# Edits to a minibinder against a putative zinc ribbon protein

The target is a putative zinc ribbon domain-containing protein from Flavobacteriaceae.

Target sequence: METIRTSKFCQSCGMPMKKDPQHGGLNKDGTKSADYCSYCYVNGEFTFKGNAKEMQAFCKEKMIEQGSSKFLAWLFTRSIPWLSRWRTKGK

Starting binder: NNSMSKKKKKLVKEFFNGILDYLEAMGMATPEEIAEARELVEEIAKQPVEVVEKDYDSFKDFYQ

Co-folded model of the target and the binder:
């Protein structure tokens, strides 16, 4: 039995990884990402090309479209700039 | 029971406003964003109790 360490939240969009039906995005080598969800990470590349502020707006809009209140959509996206994808030390 | 529904809405409103107080103190949102968010909490409190409870349950489920 192998224990694979995974992030609790997608490090690109902030959704809980446990809610990802694909159980992680797809790395270039065909394995599942431990850090990014299947909506954000396909074949080793991020599907969203904007910056963190644009990701916040996109995720808020998508959550509202799916029935979340404006408050919750705003609340959940507050953490996005702190996710590891957006906090690169190489800037 | 209408009295129980009003109490539940008040508790959820206080809970969300407490979260906003925390975010403001931690600098995770600007004062302007916090003011707008507090207005959204007031709008939620005007909804039927079933909607208010759904938002609270969604919040709990998201972070569990």

All structures and binding effects described here are computed, not measured.

## F16→Y, E33→D and A37→E

With F16→Y, E33→D and A37→E in place, predicted binding falls below that of the template (the best design so far, here the starting binder). In the template, F16 lies against target F71 and L72, A37 against target F71 and W74, and E33 touches target W74 and forms a salt bridge with R78. The variant has no reliable bound structure. Polar groups beside aromatic rings or a shortened salt-bridge partner could be responsible, but the edits cannot be separated.

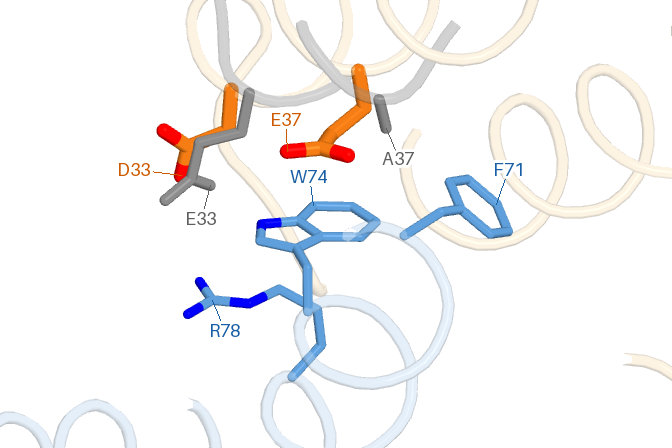
A37→E and E33→D near target F71, W74 and R78, with old side chains gray, new ones orange and target residues blue. These views use one predicted model apiece and draw its polar contacts as dashes; the text counts only contacts that most of the models share.

## F62→L

The predicted effect of F62→L on binding is roughly neutral, and the template stays. In helix 3, F62 touches target F9, P16 and F76, whereas leucine keeps only F76. The two lost contacts appear dispensable.

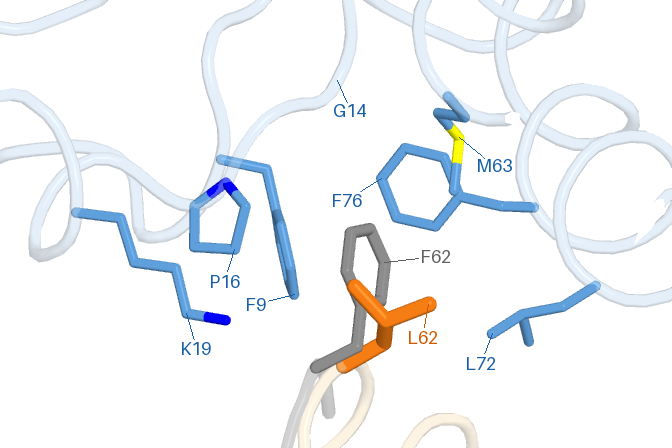
F62→L with target residues including F9, P16 and F76.

## A37→I, F59→L and F62→E

For the variant with A37→I, F59→L and F62→E, predicted affinity falls, and its placement on the target is uncertain. The edits add bulk beside target F71 and W74, remove the ring that meets target L72, L75 and F76, and put a charge near target F9 and P16. Any of these could cost binding.

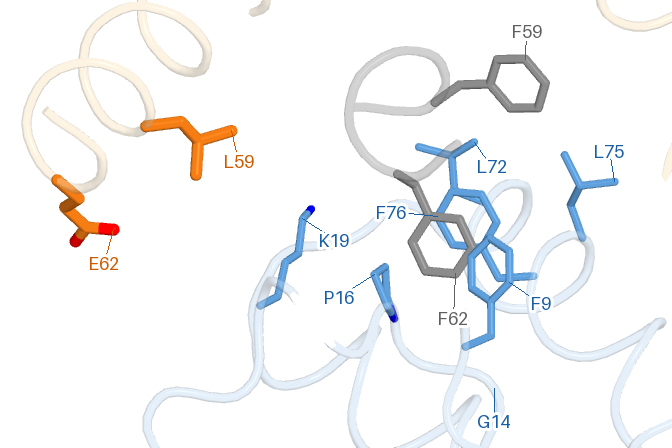
F62→E and F59→L laid onto the template's pose, near target F9, P16, L72, L75 and F76.

## E33→F

Once E33→F is in helix 2, affinity is expected to be lower, and no dependable complex emerges. Phenylalanine could in principle lie against target W74 as glutamate does, but it cannot form the salt bridge with target R78. That loss is a plausible cause.

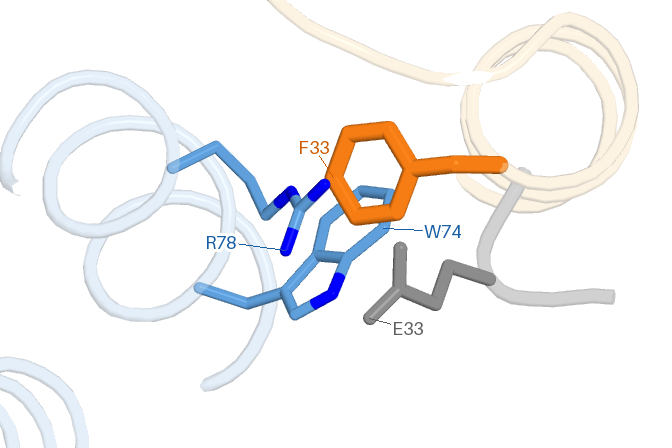
E33→F beside target W74 and R78.

## F59→M

With F59→M in place, modelled binding falls and the binder's position becomes unclear. F59 spans target L72, L75 and F76. Methionine is also hydrophobic, but its flexible chain probably fills this patch less well than a flat ring.

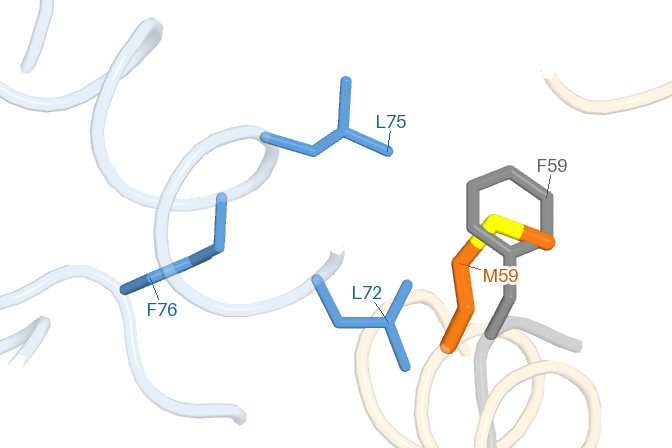
F59→M with target L72, L75 and F76.

## F16→M

The computed effect of F16→M is a reduction in binding, with no trustworthy bound arrangement. F16 projects from helix 1 onto target F71 and L72. Hydrophobicity alone seems insufficient here, and the shape of the ring may matter.

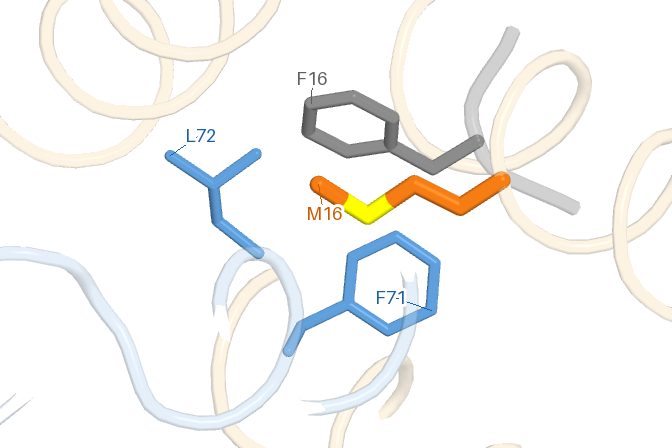
F16→M next to target F71 and L72.

## I19→K

For the I19→K variant, predicted affinity falls and the docking is unresolved. I19, in helix 1, only grazes target L75. Lysine may bring a charge into hydrophobic surroundings or disturb the binder's own core.

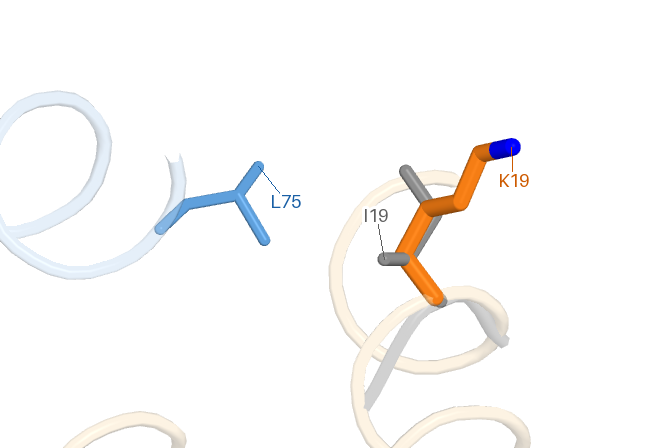
I19→K laid onto the template's pose, near target L75.

## F62→T

Once F62→T is in the sequence, affinity is expected to be about unchanged, so the edit is not kept. Threonine retains the contacts with target P16 and F76 and loses F9. As with leucine, the result suggests that this position does not require a ring.

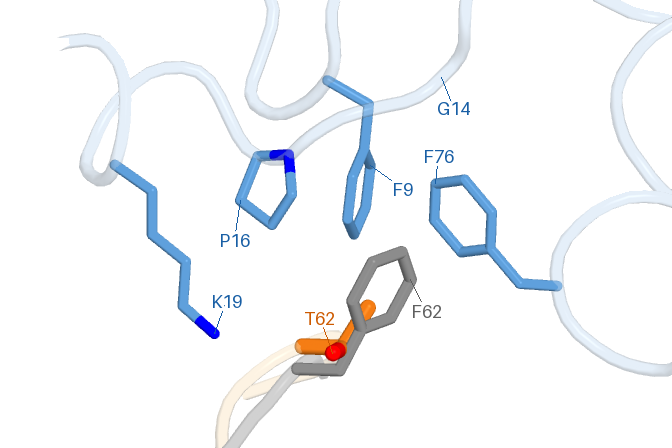
F62→T with target residues including F9, P16 and F76.

## F59→W

With F59→W in place, predicted binding falls, and the complex cannot be modelled with confidence. Tryptophan is aromatic but may be too large for the space beside target L72, L75 and F76. Together with the methionine variant, this points to a close fit for phenylalanine.

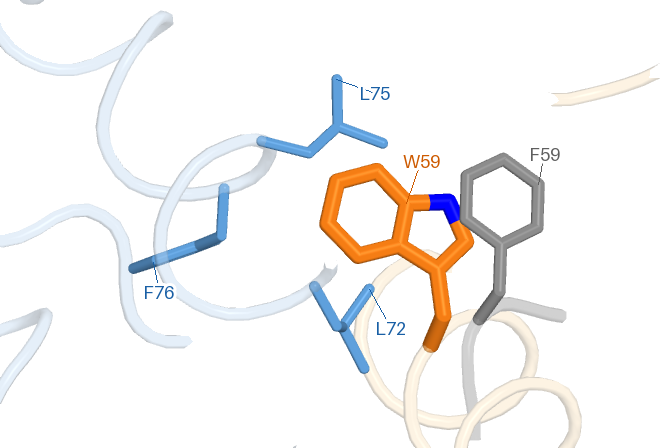
F59→W among target L72, L75 and F76.

## A29→M

The predicted effect of A29→M is weaker binding, without a well-defined complex. A29 sits in the loop between helices 1 and 2, against target W74. A longer side chain probably crowds that ring or distorts the loop.

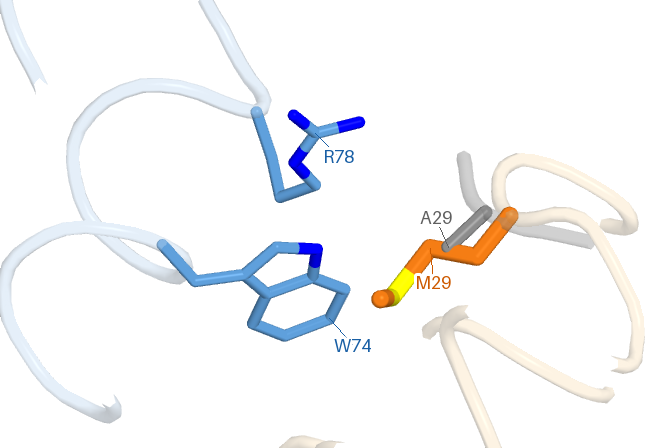
A29→M laid onto the template's pose, near target W74 and R78.

## L20→G, E33→D and D55→A

For the variant with L20→G, E33→D and D55→A, computed affinity falls and no binding mode is clear. Glycine removes the side chain that meets target F71 and W74, and may loosen helix 1. Aspartate shortens the reach to target R78, and alanine cannot make the side-chain hydrogen bond from D55 to target S69. Their separate costs are unknown.

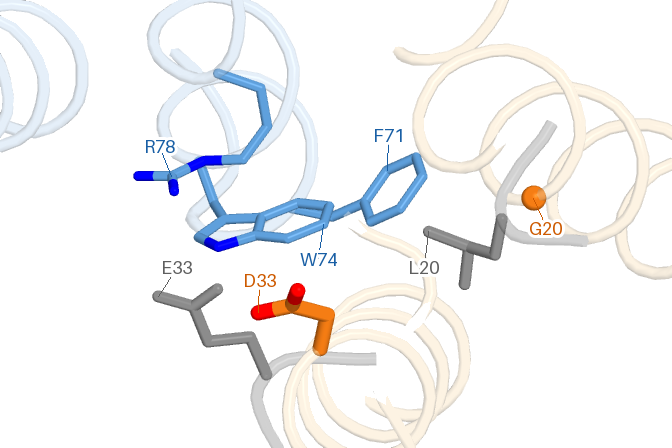
E33→D and L20→G laid onto the template's pose, near target F71, W74 and R78.

## I44→F, D55→F and F59→L

Once I44→F, D55→F and F59→L are in the sequence, predicted affinity is lower, with no convincing fit to the target. The edits enlarge a residue touching target F71, remove the hydrogen-bond partner of target S69, and shrink the side chain facing target L72, L75 and F76. None can be blamed individually.

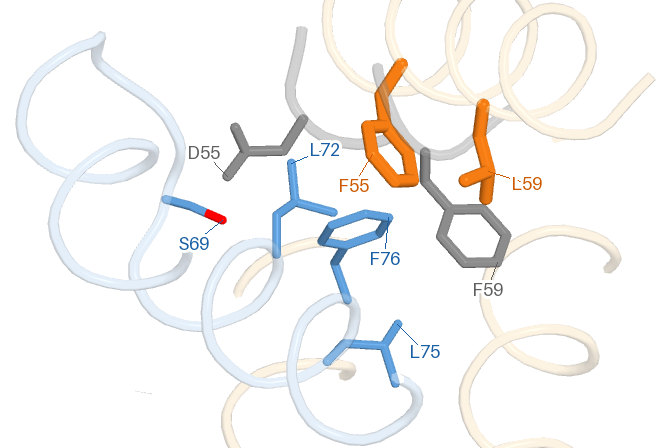
F59→L and D55→F with target S69, L72, L75 and F76.

## I44→V

With I44→V in place, modelled binding stays about level, and the template is retained. I44, in helix 2, rests against target F71, which the shorter valine only brushes. A close contact from this position seems to contribute little.

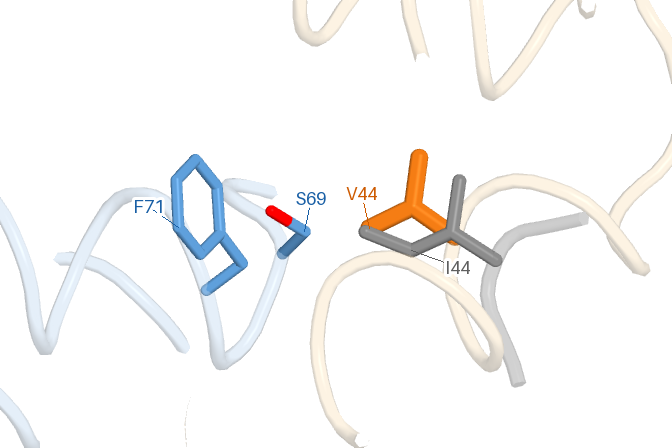
I44→V near target S69 and F71.

## I19→V

The predicted effect of I19→V on binding is a large improvement, and the variant becomes the template. Although smaller, valine makes a firm contact with target L75, which isoleucine hardly reaches. Binder Y63 also gains a backbone hydrogen bond to target K8. Losing one carbon while staying hydrophobic, unlike lysine, may let the binder settle more closely.

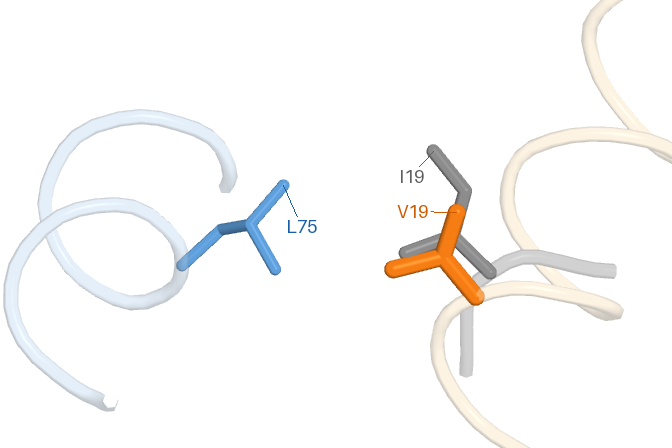
I19→V beside target L75.

## D55→N

For the D55→N variant, predicted affinity rises relative to the template, and the edit is carried forward with V19. Both residues hydrogen-bond to target S69 and touch target L72, so the contacts do not explain the gain. A neutral amide may be easier than a carboxylate to bury beside leucine.

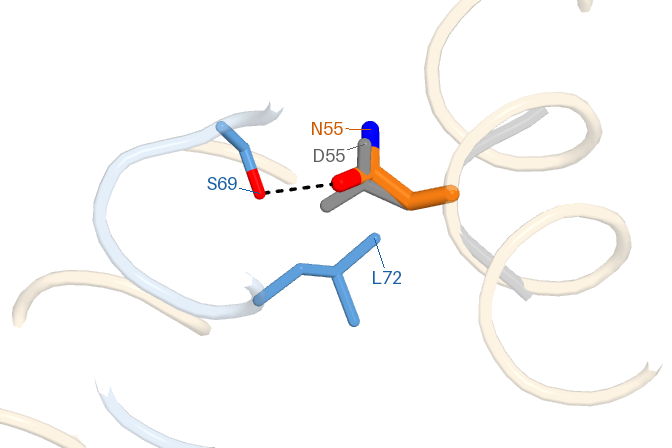
D55→N with target S69 and L72.

## S58→E

Once S58→E is in helix 3, affinity is expected to be about the same, and the template stands. Serine only skims target L72 and F76, whereas glutamate lies against both and also touches and hydrogen-bonds to target S68. Elsewhere, binder M28 gains a backbone hydrogen bond to target R78, and binder F59 gains contact with L72. The cost of partly burying a charge may offset these additions.

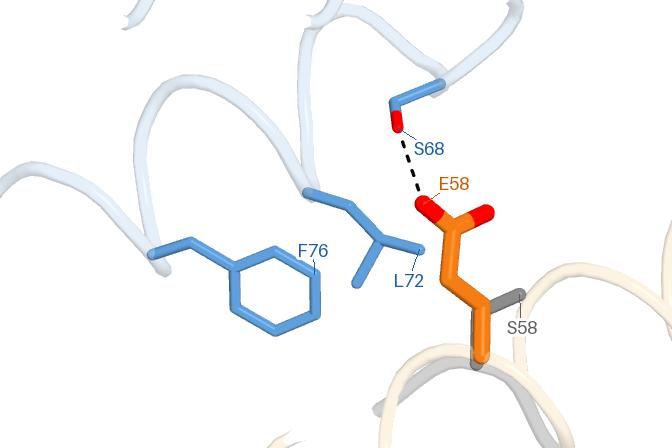
S58→E with target S68, L72 and F76.

## A37→P, D57→E and S58→E

With A37→P, D57→E and S58→E in place, predicted binding rises, and all three edits enter the template. P37 keeps alanine's contacts with target F71 and W74, and position 57 has no persistent target contact before or after. E58 again reaches target S68, L72 and F76. Binder M28 makes the backbone hydrogen bond to target R78 and now also touches W82. Because S58→E alone is neutral, the gain probably involves one or both of the other edits, but no variant isolates them.

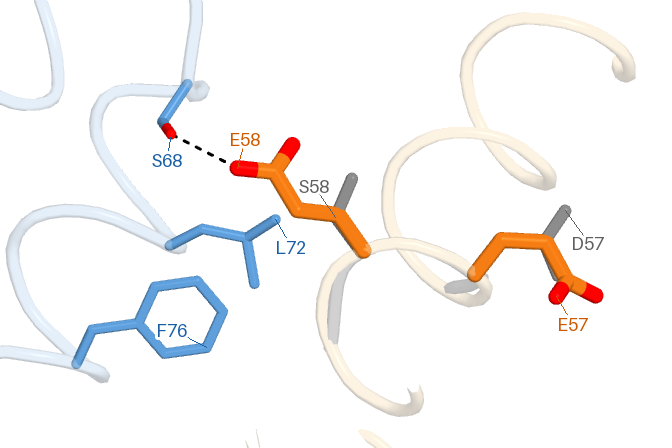
S58→E and D57→E near target S68, L72 and F76.

## The final design

The best design overall carries I19→V, A37→P, D55→N, D57→E and S58→E. It is predicted to bind far better than the starting binder, and its interface is modelled with confidence.

Final binder: NNSMSKKKKKLVKEFFNGVLDYLEAMGMATPEEIAEPRELVEEIAKQPVEVVEKNYEEFKDFYQ

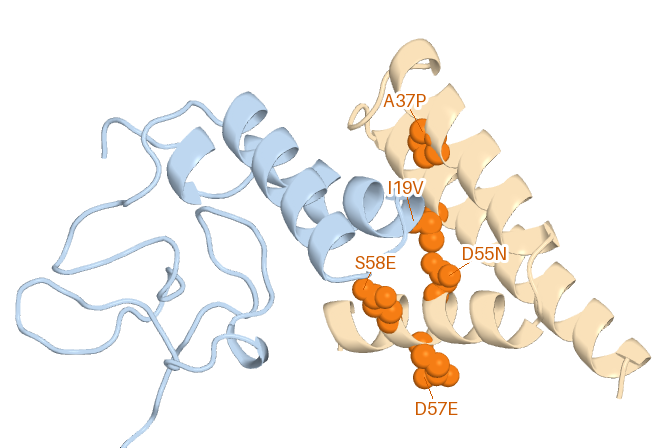
The final complex, with the target pale blue, the binder pale orange and side chains that differ from the start as orange spheres.

## What the predictions favor

The predictions favor a close-fitting hydrophobic surface around target F71, L72, W74, L75 and F76. Binder F16, L20, P37, L40, V41 and I44 surround target F71, while L20, L23, A29 and P37 meet target W74. Binder V19 and F59 cover target L75. The preferred side chains are phenylalanine at 16 and 59, alanine at 29 and, most markedly, valine at 19. Position 44 tolerates valine, and position 62 tolerates leucine or threonine.

Among the polar contacts, the predictions favor binder E33 paired with target R78 and a neutral N55 bonded to target S69. Binder E58 reaches target S68 but is part of a gain only alongside P37 and E57. Further contacts, not tested directly, include a salt bridge from binder D61 to target K19 and backbone hydrogen bonds to target K8, K18 and R78.

The substitutions predicted to weaken binding on their own are the ones to avoid: a charged lysine at binder position 19, a bulkier methionine at 29, phenylalanine in place of the salt-bridging E33, methionine at 16 or 59, and tryptophan at 59.